# Fitting a nanobody to the mitomycin resistance protein

The surface this nanobody covers on the bacterial mitomycin resistance protein consists of helices and adjoining loops, with aromatic, aliphatic and acidic side chains on display. Every structure and every effect on binding described here is computed rather than measured.

Target sequence: MNPAKVDRKHLLHLTDLPNVGPACEKDLQRIGIRVAAQLRGRDAYDMYAQLCLRTGVLHDPCVIDVFLSITRFMQGEAPRPWWAFSAERKATLASEAPLSLG

Starting nanobody: QVQLVETGGGLVQPGGSLRLSCTASGFAIRDSILNWVRQAPGKGLEWLSSIVGIIGRALYADSVKGRFTISRDNAKNTLYLQMNSLQPDDTAVYFCAKNDGYDGPGELDYWGQGTQVTVSS

This is the structural model for those sequences.
Amino acid sequence: MNPAKVDRKHLLHLTDLPNVGPACEKDLQRIGIRVAAQLRGRDAYDMYAQLCLRTGVLHDPCVIDVFLSITRFMQGEAPRPWWAFSAERKATLASEAPLSLG
Amino acid sequence: QVQLVETGGGLVQPGGSLRLSCTASGFAIRDSILNWVRQAPGKGLEWLSSIVGIIGRALYADSVKGRFTISRDNAKNTLYLQMNSLQPDDTAVYFCAKNDGYDGPGELDYWGQGTQVTVSS
Repeated sequence: MNPAKVDRKHLLHLTDLPNVGPACEKDLQRIGIRVAAQLRGRDAYDMYAQLCLRTGVLHDPCVIDVFLSITRFMQGEAPRPWWAFSAERKATLASEAPLSLG
Repeated sequence: QVQLVETGGGLVQPGGSLRLSCTASGFAIRDSILNWVRQAPGKGLEWLSSIVGIIGRALYADSVKGRFTISRDNAKNTLYLQMNSLQPDDTAVYFCAKNDGYDGPGELDYWGQGTQVTVSS
């Protein structure tokens, strides 16, 4: 959904989340996310890694930006367009920080 | 021509450590999903760990979590598996494998020859 149209009180479908269309909804379902509440406590980079492993392919890095936008929104931040997260993602990836997933 | 070559296997005592290397050619490991898989004598293949492309994030099987660490050196195009607290049950042939990017059930299409790890009391 366009972030400007998101209503925090009406999250019935994953597509009600900022930046989430039908393709992103399918990707979230592939990694076991079926409702918005399941995003609480999730890490966007871990979600991207799980998606890549489940599909066997590397996805466009802007998918990380979408996952950042929805995890931050579910933490209480205002809905923002996905490109607002691109600088943070690029800085994180430039550091090559290793992360173990639990 | 994609090639993967594992090295660093050998005989180690229980509780010991070993580091495996996988040198890749024909593709950049930075742009790939790479995996460690093992096969114990008389058993099927067991996925151990993966490292995901440009994000450098690692995933582990529960059986090795906390003992094994996947890493890589993009400049050397080399994948590593650091294995600590080794036990006789870790005795296996260890393979590195690459996902082909096939839009199917995450198949591993390119494999190295394997390196033998033997943990002997």

Residues are numbered sequentially along each chain, not by an antibody scheme. Each step edits the current lead, the best binder so far. CDR1, CDR2 and CDR3 are the binder's variable loops.

## Step 1

Problem: What happens on changing Ile54 to Leu in CDR2?

Solution: Predicted affinity rises, and this becomes the current lead. Isoleucine only grazes target Pro61 and Leu93, whereas leucine rests against both, plus target Tyr48 and Leu58. Branching farther from the backbone probably suits this hydrophobic patch. Binder Val52 also gains target Leu53, while binder Ile33 loses target Leu58.

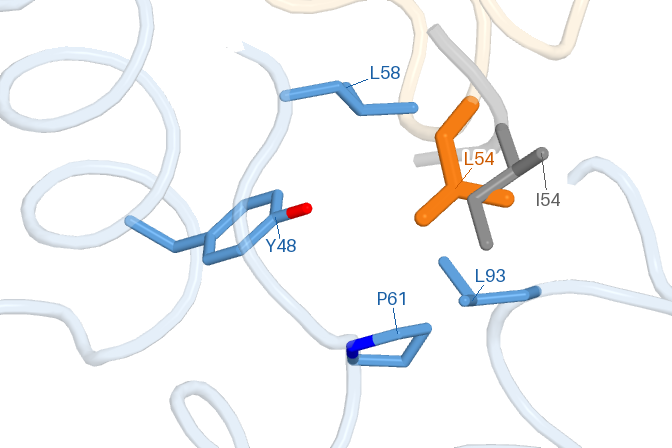
Ile54 to Leu, with the old side chain gray, the new one orange, and target Tyr48, Leu58, Pro61 and Leu93 blue. These views use one predicted model apiece and draw its polar contacts as dashes; the text goes by what most predictions agree on, which may be fewer bonds.

## Step 2

Problem: How does Gly56 to Asn in CDR2 fare?

Solution: It ranks lower and is dropped. The glycine has no lasting target contact, yet the variant cannot be placed reliably. The loop may need glycine's backbone freedom.

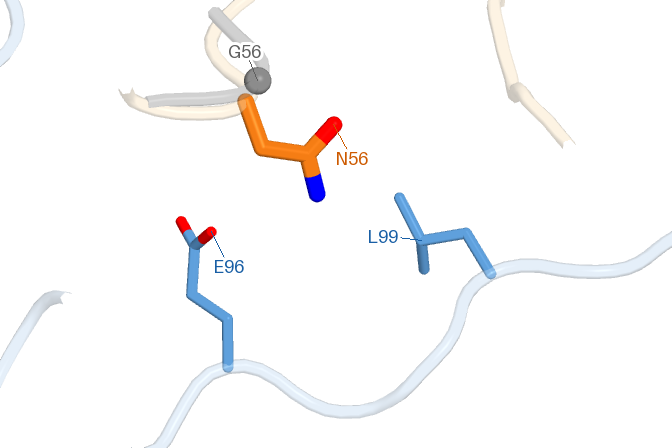
Gly56 to Asn, with target Glu96 and Leu99.

## Step 3

Problem: What follows from Ala58 to Leu in CDR2 with Gly104 to Ser in CDR3?

Solution: The predicted effect is strongly negative, so the current lead stands. The original residues brush target Leu53 and Thr55, respectively. No dependable complex emerges for the variant, and neither edit can be blamed alone.

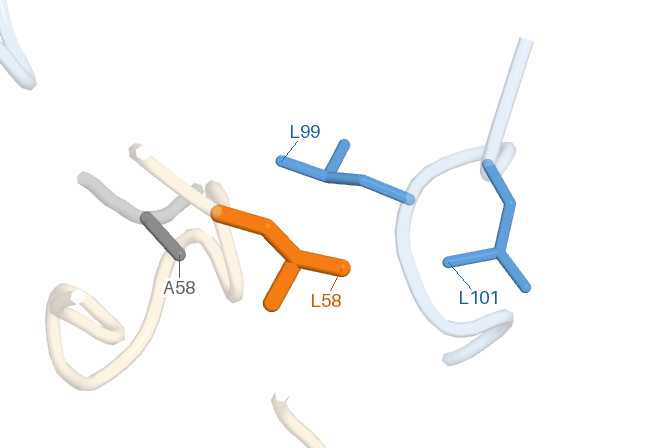
Ala58 to Leu, with target Leu99 and Leu101.

## Step 4

Problem: What is the effect of Ala28 to Thr in CDR1 with Ile55 to Val in CDR2?

Solution: The pair is predicted to bind better, and both edits are kept. Position 28 makes no stable contact either way. The smaller Val55 retains target Tyr48 and Ala49 but releases target Leu93, and binder Ile33 regains target Leu58. The loop may settle more comfortably, though neither edit is tested alone.

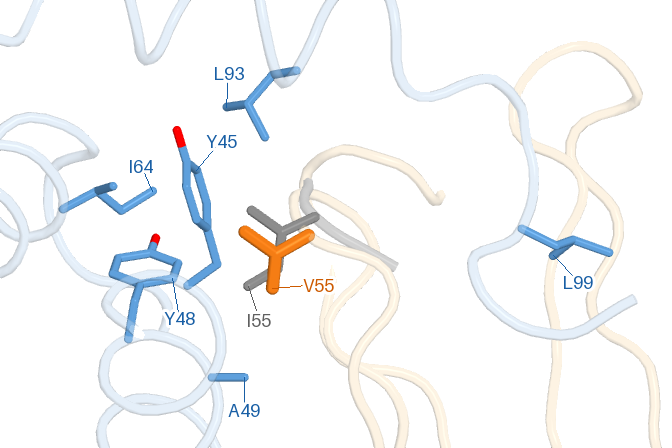
Ile55 to Val, with target Tyr48, Ala49 and Leu93 among the residues shown.

## Step 5

Problem: How does Leu54 to Val in CDR2 fare alongside Gly101 to Ala, Tyr102 to Lys and Gly104 to Gln in CDR3?

Solution: Predicted affinity falls, and the set is discarded. Leu54 lies against target Tyr48, Pro61 and Leu93, but valine scarcely reaches the last. The faint CDR3 contacts thin out too, although binder Ser50 gains target Leu53. Lost packing at position 54 is a plausible cause, consistent with step 1.

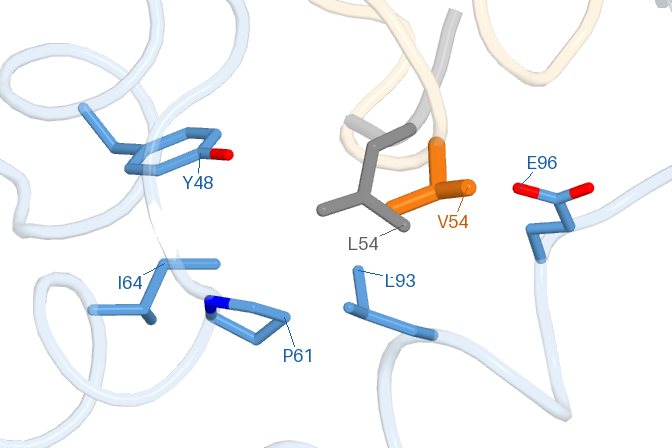
Leu54 to Val, with target Tyr48, Pro61, Ile64, Leu93 and Glu96.

## Step 6

Problem: What does Gly101 to Asp do in CDR3?

Solution: The ranking hardly moves, and the glycine stays. Its glancing contacts with target Gly56, Val57 and Leu58 disappear in the variant, as does binder Ile33's contact with target Leu58, suggesting that these matter little.

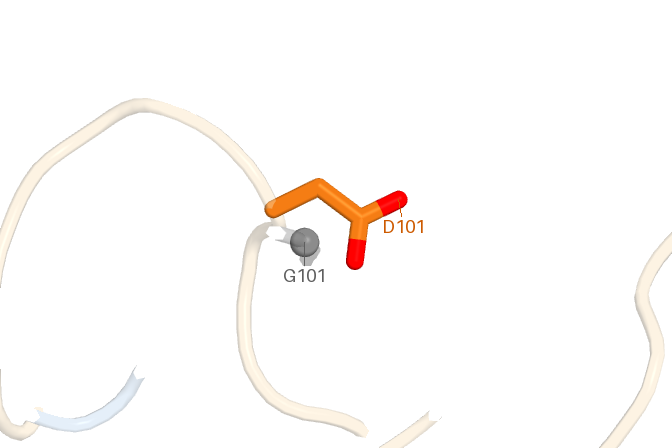
Gly101 to Asp, with no target residue near enough to draw.

## Step 7

Problem: What comes of Arg30 to Leu and Ser32 to Val in CDR1, plus Val52 to Tyr and Gly56 to Tyr in CDR2?

Solution: The variant ranks far lower and is set aside, with no trustworthy placement. In the current lead, Val52 nestles against target Ala49, Cys52 and Leu53, while the other edited residues make light contact at most. A ring may not fit at position 52, but losing binder Gly56 could also contribute.

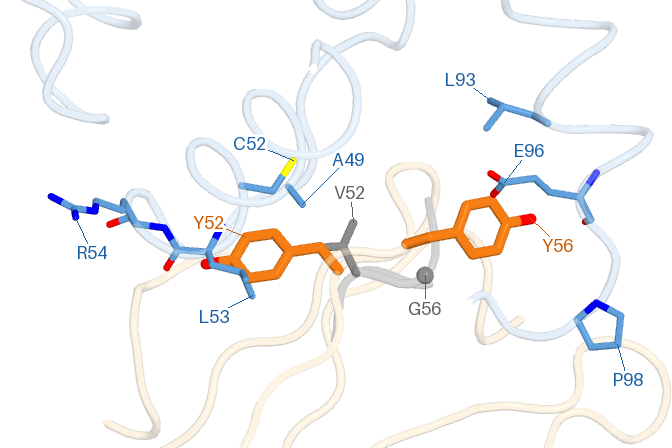
Val52 to Tyr and Gly56 to Tyr, laid onto the earlier design's pose, with target Ala49, Cys52, Leu53 and Glu96.

## Step 8

Problem: What if CDR2 takes Val55 to Ala, Gly56 to Ala and Ala58 to Val, while CDR3 takes Asp103 to Arg?

Solution: Predicted affinity falls sharply, and nothing is kept. The variant's position on the target is uncertain. Shortening Val55 could weaken its packing against target Tyr48 and Ala49, and binder Gly56 is again replaced, but the causes cannot be separated.

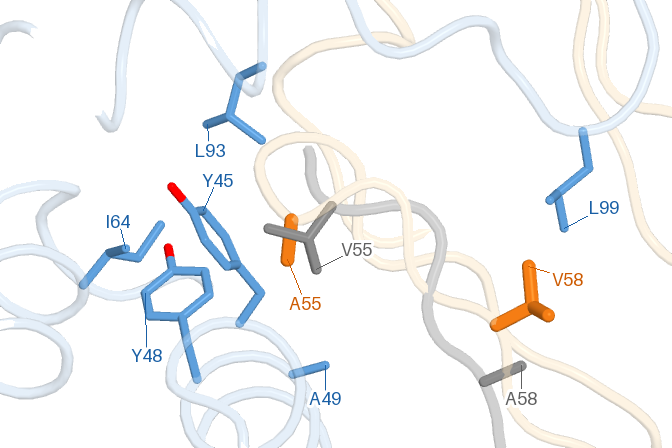
Val55 to Ala and Ala58 to Val, with target Tyr45, Tyr48, Ala49 and Leu99.

## Step 9

Problem: Where does the design rank with Val52 to Phe in CDR2 and Gly104 to Tyr in CDR3?

Solution: It ranks much lower, leaving the current lead in place. No convincing complex is found. Phenylalanine may crowd the target helix where Val52 sits, or tyrosine may disturb Gly104's light contact with target Thr55, Gly56 and Val57.

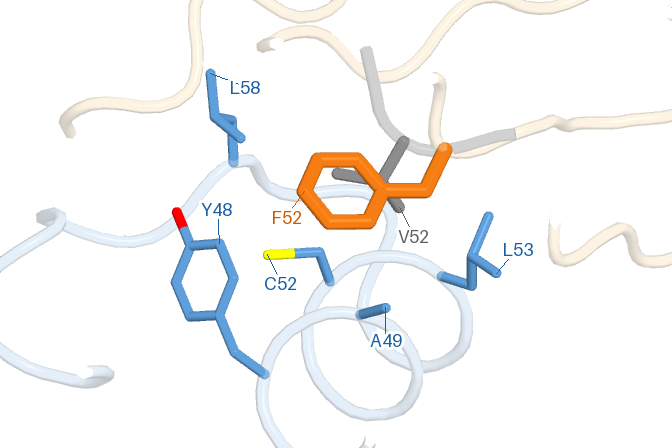
Val52 to Phe, with target Tyr48, Ala49, Cys52, Leu53 and Leu58.

## Step 10

Problem: What results from Arg30 to Ser and Asp31 to Thr in CDR1, Arg57 to Leu in CDR2, and Gly104 to Ser in CDR3?

Solution: This variant is predicted to bind far worse and is dropped. Its binding geometry is unresolved. Arg57 forms a salt bridge with target Asp43 and leans on target Tyr45 and Ala49. Leucine cannot pair with a charge, a likely cost, though the other edits may add to it.

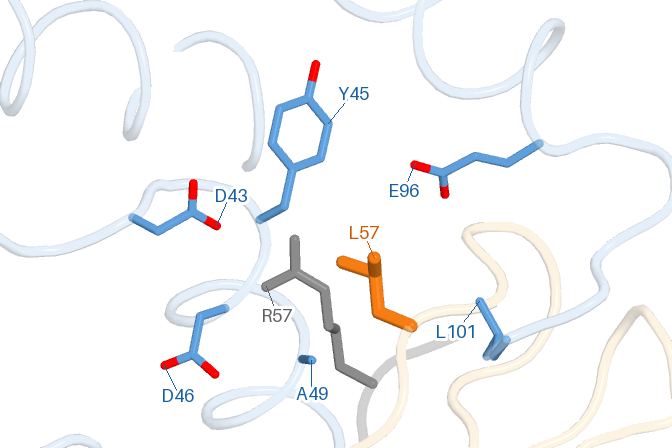
Arg57 to Leu, with target Asp43, Tyr45, Asp46 and Ala49.

## Step 11

Problem: How do Asp31 to Asn and Ile33 to Val in CDR1 combine with Val52 to Phe in CDR2 and Asn99 to Tyr in CDR3?

Solution: The predicted effect is large and negative, so none carries forward. Ile33 normally spans target Cys52, Gly56, Val57 and Leu58. Trimming it could hurt, as could another ring at position 52, but without a reliable structure both remain guesses.

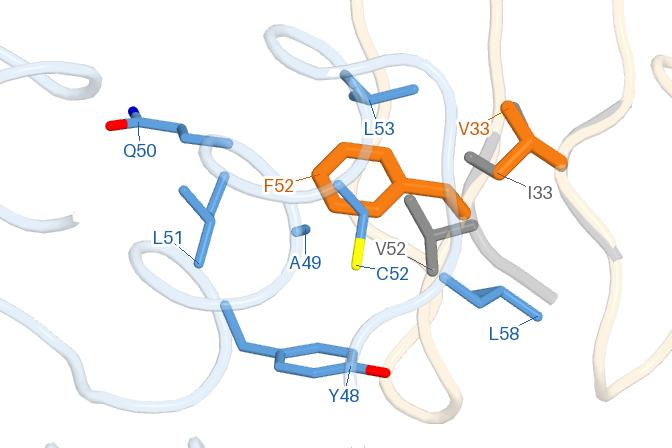
Val52 to Phe and Ile33 to Val, laid onto the earlier design's pose, with target Ala49, Cys52, Leu53 and Leu58.

## Step 12

Problem: What does Asp109 to Gly do in CDR3?

Solution: Predicted affinity is about level, and the edit is not adopted. Neither residue holds a contact with the target.

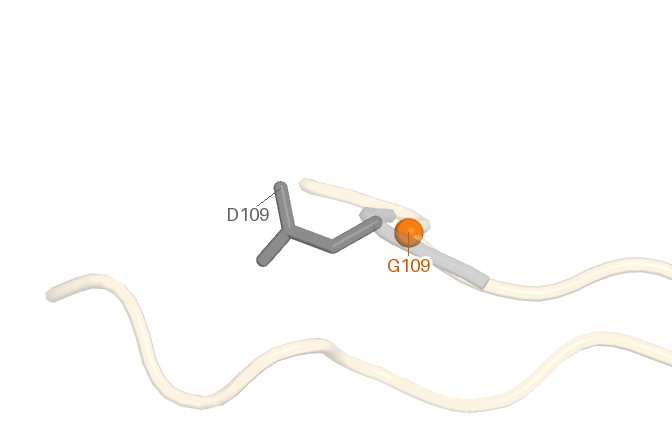
Asp109 to Gly, with no target residue close enough to show.

## Step 13

Problem: How does Leu34 to Met in CDR1 turn out?

Solution: It is predicted to bind worse, so leucine stays. Neither residue steadily touches the target, but the binder shifts. Its Val52, Leu54 and Val55 lose target Leu53, Tyr48 and Ala49, respectively, while its Trp47, Val55 and Leu59 gain target Leu53, Leu93 and Gln50. Leu34 may support the binding loops from within.

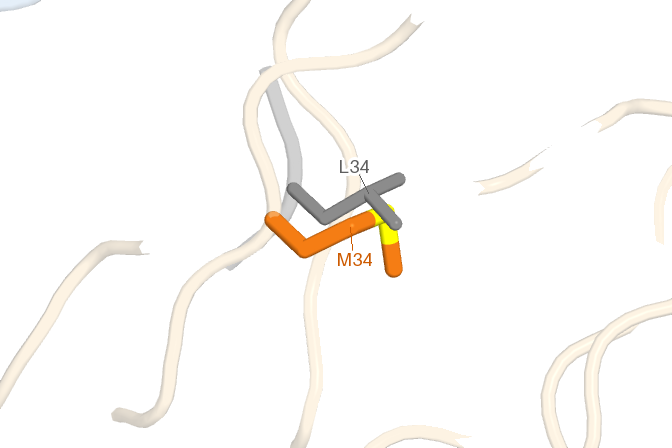
Leu34 to Met, with no target residue within drawing range.

## Step 14

Problem: What follows from Asp31 to His in CDR1?

Solution: The predicted effect is roughly neutral, and the current lead holds. Both residues skim target Leu58. A salt bridge appears between binder Arg72 and target Glu96 without evident benefit.

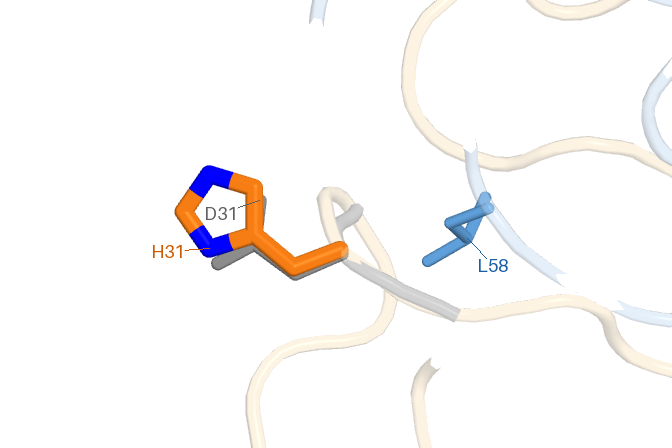
Asp31 to His, with target Leu58.

## Step 15

Problem: What happens with Ile33 to Thr in CDR1 and Asp103 to Val in CDR3?

Solution: The pair ranks far lower and is discarded, with no credible bound arrangement. Asp103 merely brushes target Val57, whereas Ile33 covers target Cys52 and the nearby loop. The smaller, polar threonine is therefore the likelier cause, though it is not isolated.

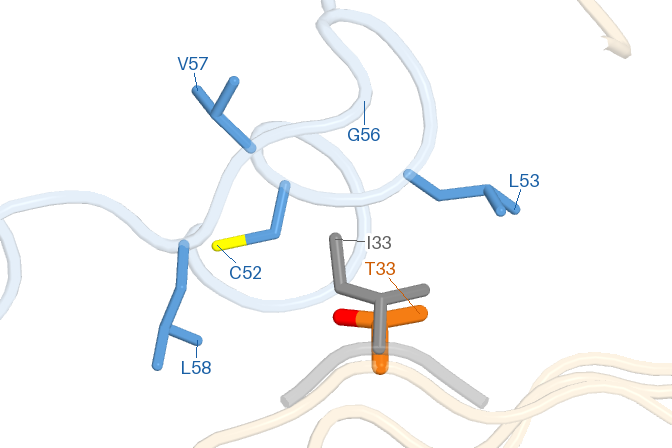
Ile33 to Thr, with target Cys52, Leu53, Gly56, Val57 and Leu58.

## Step 16

Problem: What is the effect of Arg57 to Tyr in CDR2?

Solution: Predicted affinity falls steeply, and arginine is retained. Tyrosine hydrogen-bonds to target Asp46 and rests on target Asp46 and Ala49, but gives up the salt bridge to target Asp43 and the packing on target Tyr45. This single edit suggests that a neutral hydrogen bond cannot replace a positive charge at this acidic patch.

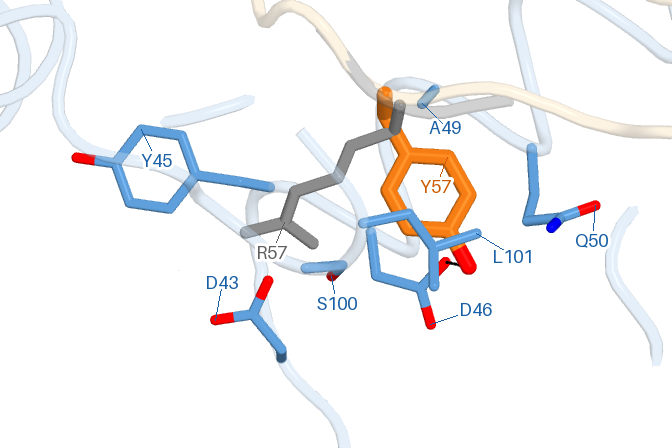
Arg57 to Tyr, with target Asp43, Tyr45, Asp46 and Ala49.

## Step 17

Problem: What comes of Tyr102 to Glu, Gly104 to Glu, Leu108 to Met and Asp109 to Ala, all in CDR3?

Solution: The variant ranks higher and becomes the current lead. None of the new residues contacts the target steadily. Light touches on target Thr55, Gly56 and Val57 vanish, and binder Ile33 loses target Leu58. The contacts do not explain the gain.

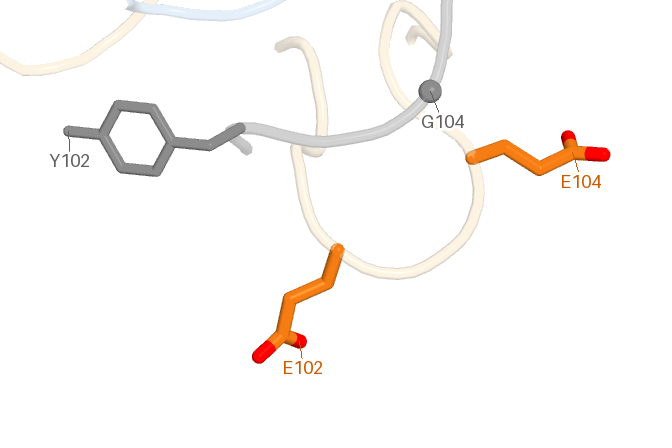
Tyr102 to Glu and Gly104 to Glu, with the old binder laid onto the new pose and no target residue near enough to draw.

## Step 18

Problem: How do Pro105 to Gly and Met108 to Leu in CDR3 fare?

Solution: The design ranks about the same, so neither edit is kept. Proline grazes target Val57, whereas glycine makes a hydrogen bond to target Thr55, backbone to backbone. Binder Glu104 gains a salt bridge with target Arg30 and packing on target Thr55 and Val57, while position 108 stays out of contact. Added loop flexibility may offset these gains.

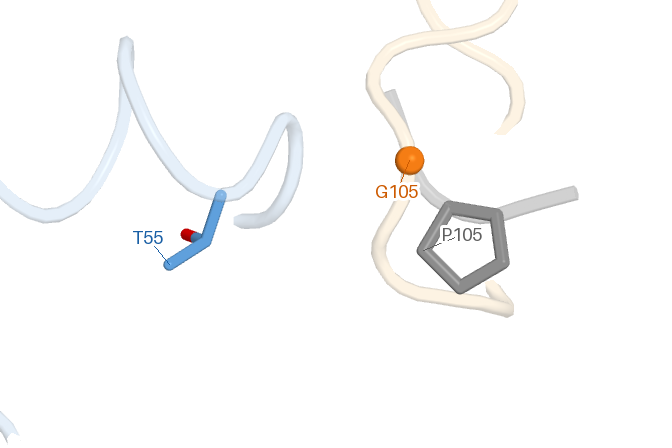
Pro105 to Gly, with target Thr55 and the old binder laid onto the new pose.

## The resulting design

The best design carries the edits of steps 1, 4 and 17. It ranks far higher than the start, and its interface is predicted with moderate confidence.

Final sequence: QVQLVETGGGLVQPGGSLRLSCTASGFTIRDSILNWVRQAPGKGLEWLSSIVGLVGRALYADSVKGRFTISRDNAKNTLYLQMNSLQPDDTAVYFCAKNDGEDEPGEMAYWGQGTQVTVSS

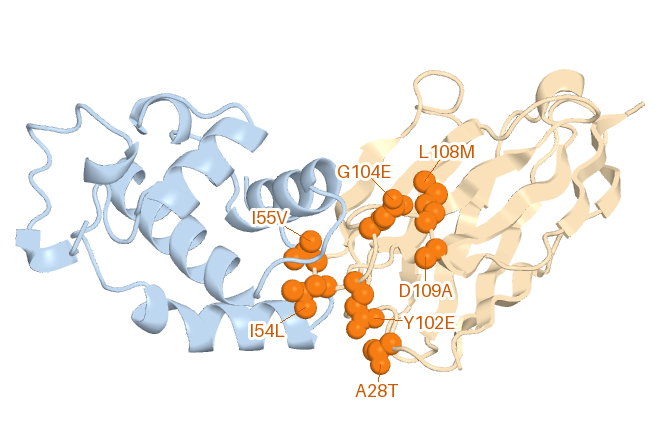
The whole final complex, with the target pale blue, the binder pale orange and side chains that differ from the start as orange spheres.

## What this target wants

The predictions favor closely fitted aliphatic side chains, mostly in CDR2. Binder Val52 sits on target Ala49, Cys52 and Leu53, flanked by binder Val55 on target Tyr48 and Ala49 and binder Leu59 on target Leu53. At binder position 54, leucine reaches target Tyr48, Pro61 and Leu93 better than isoleucine or valine. Binder Ile33 covers target Cys52, Gly56 and Val57.

They also favor arginine at binder position 57, which in the final model forms salt bridges with target Asp43 and Asp46 and hydrogen-bonds to the backbone of target Leu99. Binder Asn99 adds a hydrogen bond to the backbone of target Gly56.

On the binder, single edits argue against Tyr57, Asn56 and Met34. Combined edits suggest, less firmly, avoiding rings at position 52 and smaller residues at 33. CDR3 tolerates several changes, but extra contacts there need not raise predicted affinity.